# Reading the interface of a minibinder for a DUF732 protein

The target is a DUF732 domain-containing protein from Actinomycetes.

Target sequence: MNMVKLFLAAIWATTLIGMAGVARADDDPRDAAFLQALQEVGITYPSADRVIASGKAVCSYMAGGHSPNATVQMVAEENPELSPDQALQFVDLARGAYCPLPPMGGGGGG

Starting binder sequence: SPALLEFLMEIFTFLTTARSRGIAEVRREFPEGGKEADEKIDYINSLLNFKIRVYGKLIIKELEKAAANA

Modelled complex:
């Protein structure tokens, strides 16, 4: 009798812990936005942690003075399954999620 | 997830503001318009429209999730 009630309470507690284990509320929402943006355009990745690191590396690499083309090459080397178009999309979406937008010919950065 | 929606709104607002400001700068520089102005505006759109479209769609999806859970 009491064991059945403890059993049900344990099941509910385990369910709540499991749901909390998948929650991303404490994590950087930039990571969640980036992963969902990749999924939206059909880019798959073997590991969320590695693809997030690659996305953040886009900003660091460009801040080091590397061209957009060199940055796309770096992404393609780290993610060889990406098509050329997907590597471009990857860089663009990573810049949106993790980088300030750089100024472009007469654009917003002026 | 409210944090995700808030961040998506920040990205979208930043991108759309950058596009609007960039286009306004071109129109201020070229008040009569012309081919060069059109090419610069096309370039601005080519840099920003893909990101605006993707992140904007994610906002819509988050709002649909919120409505479904309400």
């Amino acid at each position: 009798m009491n064991m059945v009630k403890l059993f049900l309470a344990a099941i509910w507690a385990t369910t709540l812990i499991g749901m909390a284990g998948v929650a991303r509320a404490d994590d950087d929402p930039r990571d969640a936005a980036f992963l969902q943006a990749l999924q939206e355009v059909g880019i798959t990745y073997p590991s969320a942690d590695r693809v997030i690191a690659s996305g953040k590396a886009v900003c660091s690499y460009m801040a080091g003075g590397h061209s957009p083309n060199a940055t796309v090459q770096m992404v393609a080397e780290e993610n060889p399954e990406l098509s050329p178009d997907q590597a471009l999309q990857f860089v663009d979406l990573a810049r949106g999620a993790y980088c300030p937008l750089p100024p472009m010919g007469g654009g917003g950065g002026g | 997830s409210p944090a995700l929606l808030e961040f998506l709104m920040e990205i979208f607002t930043f991108l759309t503001t950058a596009r609007s400001r960039g286009i306004a700068e071109v129109r201020r520089e070229f008040p009569e318009g012309g081919k060069e102005a059109d090419e610069k505006i096309d370039y601005i759109n080519s840099l920003l429209n893909f990101k605006i479209r993707v992140y904007g769609k994610l906002i819509i999806k988050e709002l649909e999730k919120a409505a479904a859970n309400a």

All structures and binding effects described here are computed, and none has been measured.

## Along the two binder helices

The first mutant is K57N, in the binder's second helix, where Lys57 forms a salt bridge with target Glu40. Provided K57N is present, the binder's hold on the target is predicted to stay about the same. The binder adopts a different pose, with Asn57 just grazing target Gly96, so the comparison says little about the salt bridge alone. The starting design remains the parent sequence, the best so far and the basis for the next mutant.

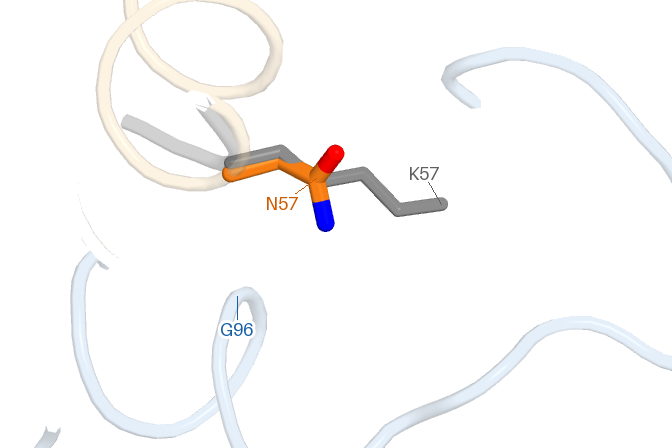
K57N near target Gly96, with the old binder laid onto the new pose, the old side chain in gray, the new one in orange and the target in blue. Each close-up shows one of several predicted models, with close polar atoms joined by dashes; the text follows the consensus of the predictions, so the two can differ.

L4F changes a leucine in the first helix that rests against target Ala32 and Ala33. Following L4F, the complex shows severely impaired predicted binding. No reliable pose emerges, though one possibility is that the rigid ring cannot fit so close to the target helix. Leu4 stays.

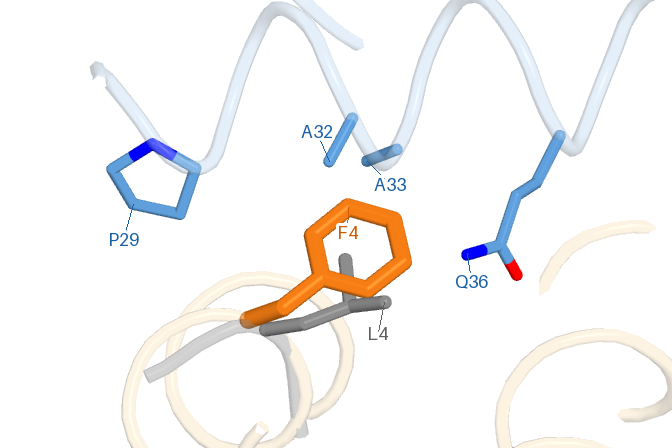
L4F laid onto the parent's pose, beside target Pro29, Ala32, Ala33 and Gln36.

I59V shortens a second-helix residue that makes no consistent contact with the target. If I59V is introduced, the predicted verdict for binding is improvement, and this mutant becomes the parent sequence. Val59 makes no consistent contact either, so the contacts do not explain the gain.

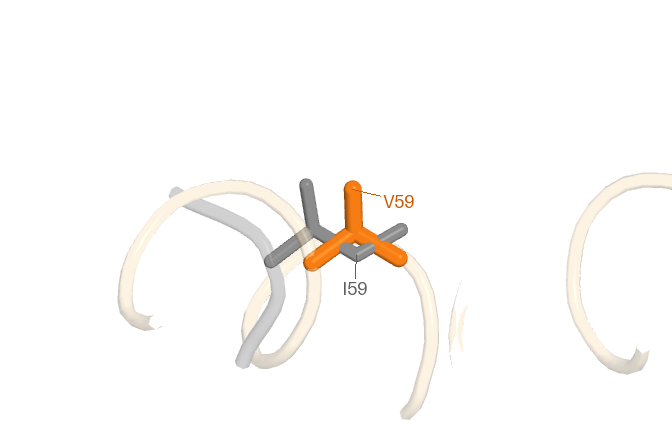
I59V, with no target residue near enough to draw.

F7A removes a first-helix ring that touches target Pro29, Arg30, Ala33 and Ala97. With F7A present, the binder's grip is expected to remain much as it was. Ala7 has no lasting contact and the binder sits in a different pose, which may compensate for the missing ring. The parent sequence is unchanged.

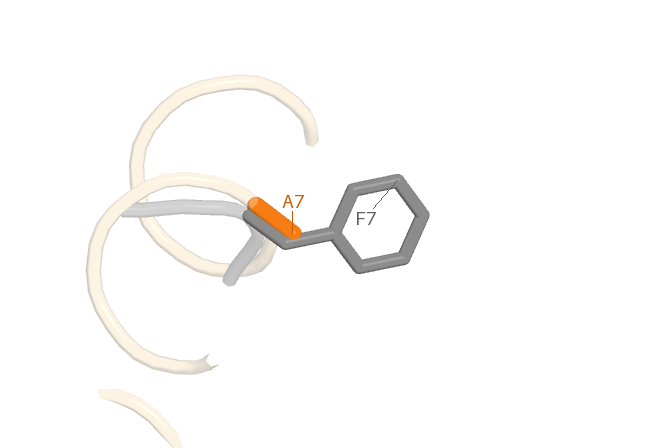
F7A, with the old binder laid onto the new pose and no target residue close enough to show.

## Around target Arg30, Asp92 and Leu101

F14E/E32N/K51A alters three regions of the binder. In the parent, Phe14 in the first helix lies against target Pro102, Glu32 in the loop has no regular target partner, and Lys51 in the second helix forms a salt bridge with target Asp92. Following these substitutions, the complex shows improved predicted binding, and all three are carried forward.

The pose shifts. Binder Glu14 and Glu10 both form salt bridges with target Arg30, and binder Ile11 settles against the same arginine. Ala51 only brushes target Asp92 and Leu93, while Asn32 remains unengaged. Binder Phe7 loses target Ala33 and Ala97, and binder Tyr55 also loses Ala33. Pairing the positive arginine with acidic side chains plausibly outweighs these losses, but no single substitution can be given the credit.

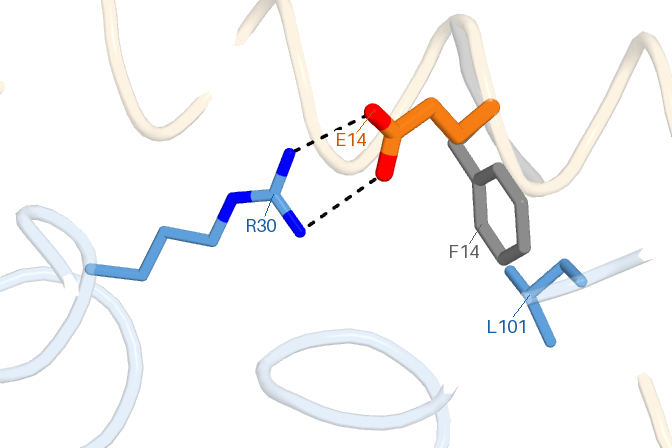
F14E with target Arg30 and Leu101, the old binder laid onto the new pose.

L15H replaces a first-helix leucine nestled against target Gly96 and Leu101. If L15H is introduced, the computed verdict is a large impairment, so Leu15 stays. His15 reaches the same residues, but the pose shifts: binder Glu10 and Ile11 lose target Arg30, although binder Tyr55 regains target Ala33. A polar ring probably suits this nonpolar spot poorly and disturbs the neighboring contacts.

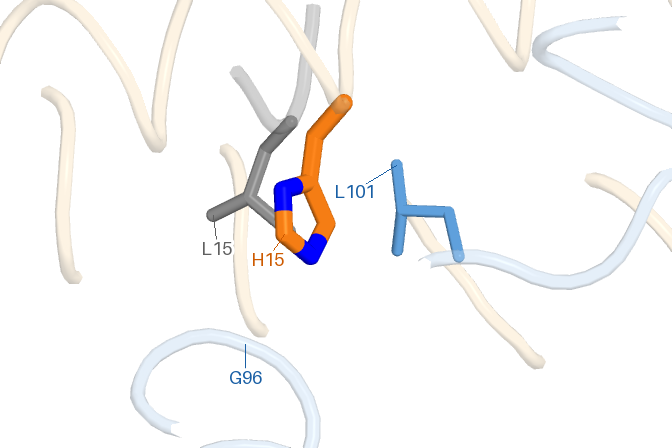
L15H beside target Gly96 and Leu101.

A51P changes the second-helix alanine that lightly touches target Asp92 and Leu93. Provided A51P is present, the binder's hold is predicted to loosen. Pro51 makes fuller contact with Asp92, but proline lacks the backbone hydrogen that a helix uses for hydrogen bonding, and the resulting strain may cost more than the contact supplies. Ala51 is kept.

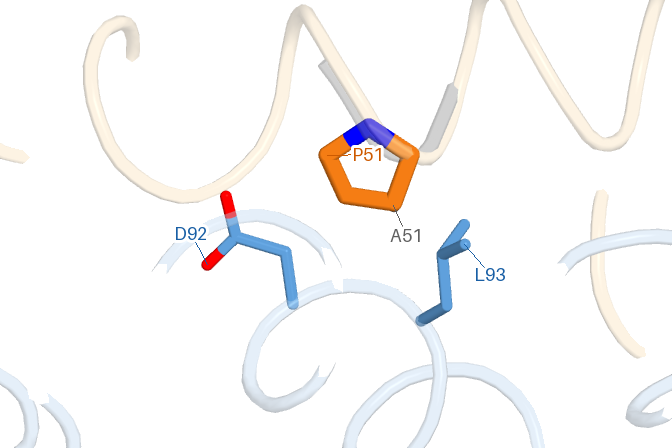
A51P beside target Asp92 and Leu93.

F7L/I11V/Y55R involves both helices. Binder Phe7 touches target Pro29 and Arg30, and binder Ile11 touches target Arg30, Gly96 and Ala97. Binder Tyr55 lies against target Ala37 and Leu93 and hydrogen bonds to the Leu93 backbone. Following these substitutions, modelled binding is severely impaired, and the mutant is set aside.

There is no dependable pose to inspect. Placing a charged arginine on a nonpolar surface is a plausible cause, but the smaller side chains at binder positions 7 and 11 could also contribute.

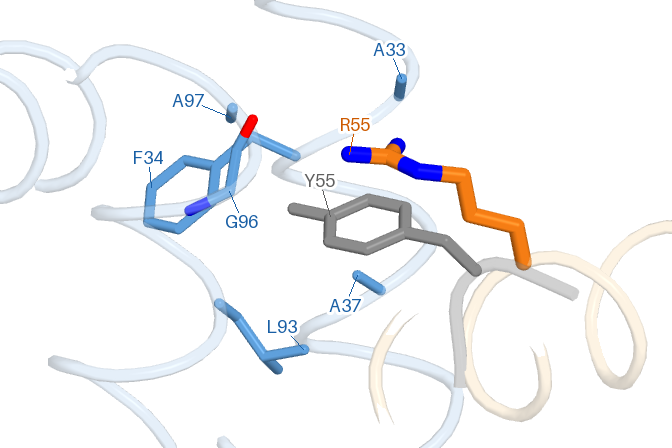
Y55R laid onto the parent's pose, among target Ala33, Phe34, Ala37, Leu93, Gly96 and Ala97.

## The first helix and its surroundings

F7A now appears in a parent whose Phe7 touches only target Pro29 and Arg30. If F7A is introduced here, the prediction is improved binding, and the mutant becomes the parent sequence. Ala7 keeps both contacts and binder Ala3 gains one with Pro29, while binder Glu10 lies less closely against Arg30 but retains its salt bridge.

The smaller side chain may let the start of the helix approach the target. The same substitution was neutral earlier, a reminder that its effect depends on the surrounding sequence and pose.

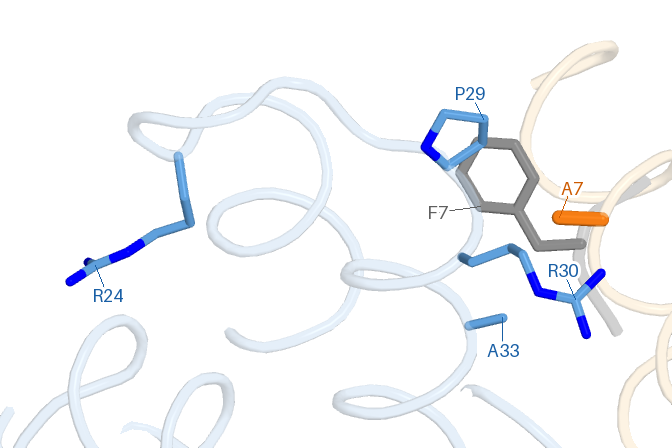
F7A with target Arg24, Pro29, Arg30 and Ala33.

E10D shortens a binder glutamate that forms a salt bridge with target Arg30. Provided E10D is present, the binder is expected to hold about as well as before. Asp10 makes only glancing contact with the arginine, which suggests this bridge is dispensable, perhaps because binder Glu14 is still available. The parent keeps Glu10.

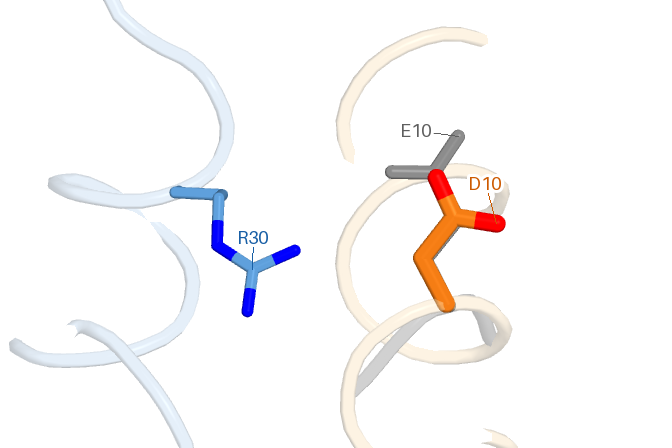
E10D beside target Arg30.

S20A/R27E/I60E changes two residues in the first helix and one in the second, none in regular contact with the target. Following these substitutions, predicted binding is essentially unchanged. The new residues are equally unengaged, which probably explains why even a charge reversal is tolerated. None is carried forward.

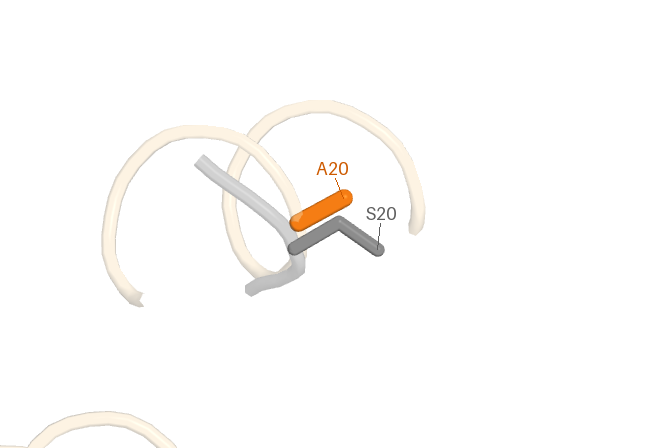
S20A, with no target residue within drawing range.

E14W puts tryptophan in place of the other binder glutamate paired with target Arg30. If E14W is introduced, the predicted result is much weaker binding. Trp14 lies against target Pro100 and Leu101 and hydrogen bonds to the Pro100 backbone, but the salt bridge is gone and binder Leu47 loses target Pro68. The new contacts apparently cannot replace the old ones, and Glu14 stays.

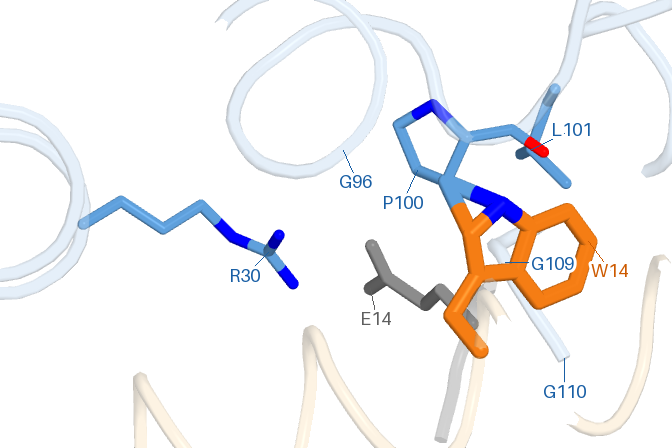
E14W with target Arg30, Gly96, Pro100, Leu101, Gly109 and Gly110.

L4S returns to the binder leucine beside target Ala32 and Ala33. With L4S present, the modelled hold stays about level, and the parent keeps Leu4. Ser4 has no persistent target contact. Taken with L4F, this suggests that the position tolerates lost contact much more readily than added bulk.

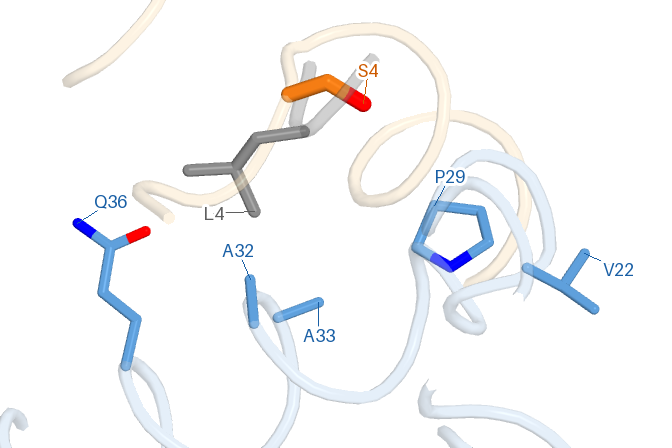
L4S with target Val22, Pro29, Ala32, Ala33 and Gln36.

## Around target Leu93, Gly96 and Met104

I44L moves the branch point of a second-helix side chain that touches target Met104. Following I44L, the complex shows about the same computed binding. Leu44 merely skims target Met104 and Gly108, so close contact here seems to matter little. Ile44 is retained.

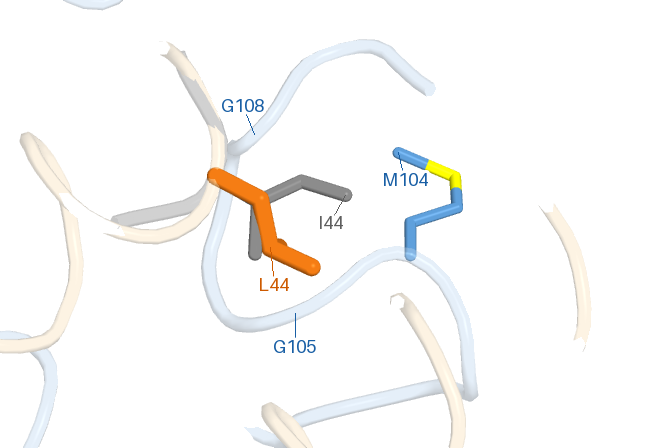
I44L near target Met104, Gly105 and Gly108.

F50A removes a second-helix ring that sits against target Val41, Gln89 and Leu93. If F50A is introduced, the predicted verdict is no real change. Ala50 has only a faint contact with target Asp92, and the contacts do not explain why losing the ring costs so little. The parent keeps Phe50.

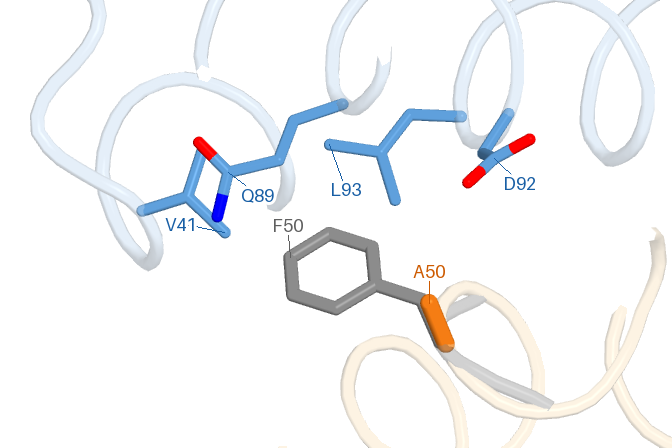
F50A with target Val41, Gln89, Asp92 and Leu93.

A7V/I44K/F50D combines substitutions at binder Ala7, beside target Pro29 and Arg30; binder Ile44, beside target Met104; and binder Phe50, beside target Val41, Gln89 and Leu93. Provided all three are present, the binder's hold is predicted to loosen sharply, and none is kept.

Val7 preserves the alanine's contacts, Lys44 has no stable partner, and Asp50 only just reaches Gln89. Since reduced contact at positions 44 and 50 was tolerated separately, the new charges are reasonable suspects, especially an aspartate facing a largely nonpolar patch near target Asp92. Valine's extra bulk could also matter, and this mutant cannot separate the effects.

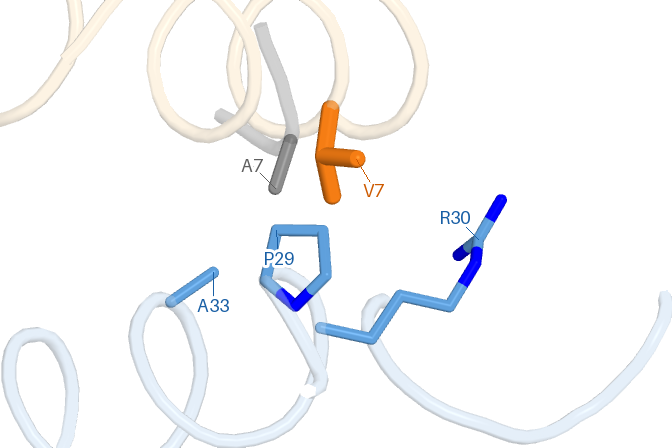
A7V beside target Pro29, Arg30 and Ala33.

F50L replaces the same binder ring, against target Val41, Gln89 and Leu93, with a branched nonpolar side chain. Following F50L, predicted binding is largely unchanged, and Phe50 stays. Leu50 keeps Gln89 and Leu93 but loses Val41. As with alanine, the result suggests that this site does not need an aromatic residue.

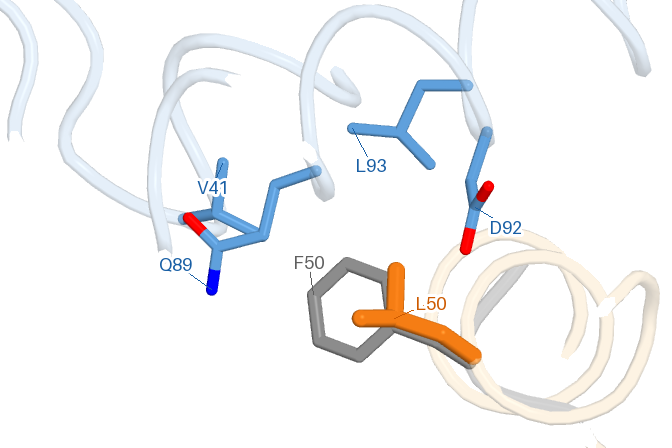
F50L with target Val41, Gln89, Asp92 and Leu93.

Y43E changes a second-helix tyrosine that grazes target Pro68. If Y43E is introduced, binding is expected to remain about the same. Glu43 makes no consistent target contact, and its charge can probably stay in water at the edge of the interface. The parent sequence is unchanged.

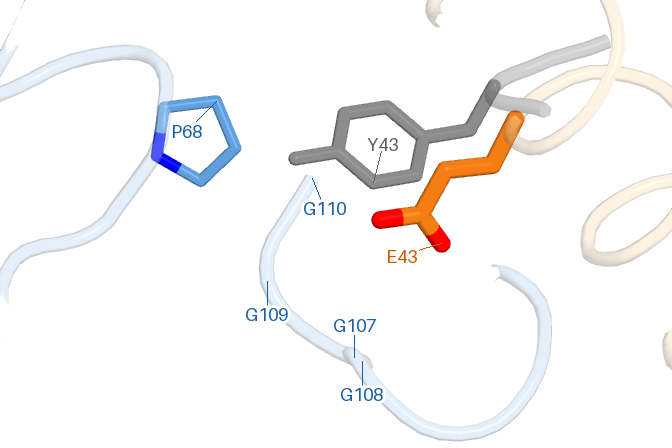
Y43E near target Pro68 and Gly107 through Gly110.

L15Y revisits the first-helix leucine against target Gly96 and Leu101. With L15Y present, the binder's predicted hold loosens greatly, so Leu15 is retained. Tyr15 keeps both contacts and adds hydrogen bonds to the backbone of target Asp92 and Gly96. However, binder Ala7 loses target Arg30, and binder Leu47 loses both target Pro68 and its backbone hydrogen bond to target Arg95. As with histidine, accommodating a ring here seems to compromise the fit elsewhere.

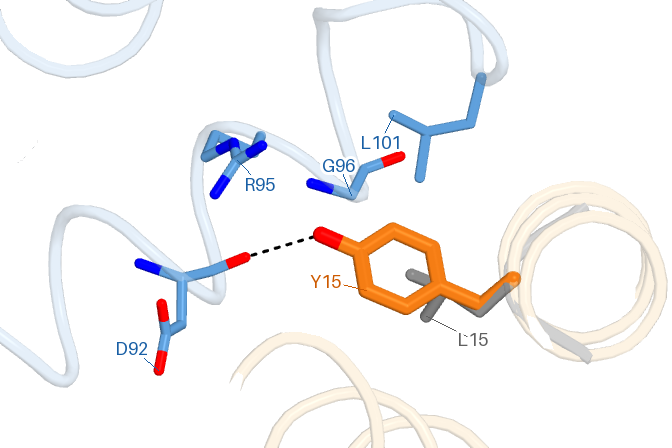
L15Y with target Asp92, Arg95, Gly96 and Leu101, the old binder laid onto the new pose.

## The whole interface

The best design in the series carries F7A/F14E/E32N/K51A/I59V. It is predicted to bind far better than the starting design, and its interface is modelled with confidence.

Final binder sequence: SPALLEALMEIFTELTTARSRGIAEVRREFPNGGKEADEKIDYINSLLNFAIRVYGKLVIKELEKAAANA

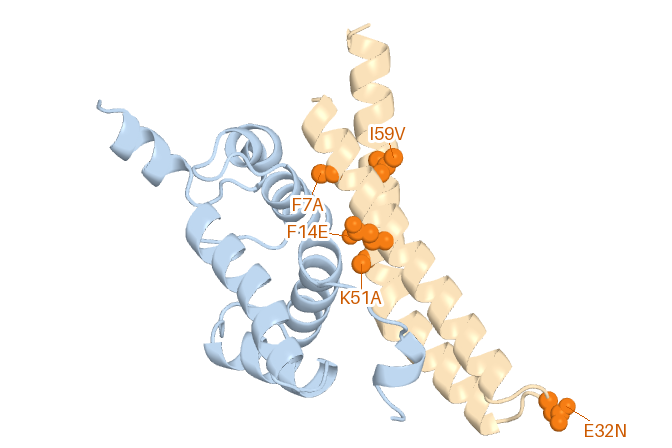
The final complex, with the target in pale blue, the binder in pale orange and the side chains that differ from the start as orange spheres.

The predictions favor two binder helices that present a largely nonpolar face, flanked by complementary charges. On the first helix, they favor glutamate at position 14 to pair with target Arg30, with Glu10 as a more dispensable partner. Leucine at position 15 suits target Gly96 and Leu101, and a small alanine at position 7 suits target Pro29 and Arg30 in this pose. Binder Ile11 sits between them, though it is never changed alone.

On the second helix, binder Val54, Tyr55 and Leu58 cover the surface around target Ala37 and Leu93, binder Leu47 meets target Pro68, Arg95 and Met104, and binder Lys57 and Lys61 pair with target Glu40. These contacts describe the modelled interface, but their individual importance is not established. Position 50 accepts nonpolar side chains from alanine to phenylalanine, and valine is favored over isoleucine at 59 for reasons the contacts do not reveal.

The predictions disfavor phenylalanine at binder position 4, tryptophan at 14, histidine or tyrosine at 15, and proline at 51. Charges at 44, 50 and 55 also deserve caution, although they appear only alongside other substitutions. Overall, the models favor side chains that preserve the fit of both helices over larger ones that add local contacts at its expense.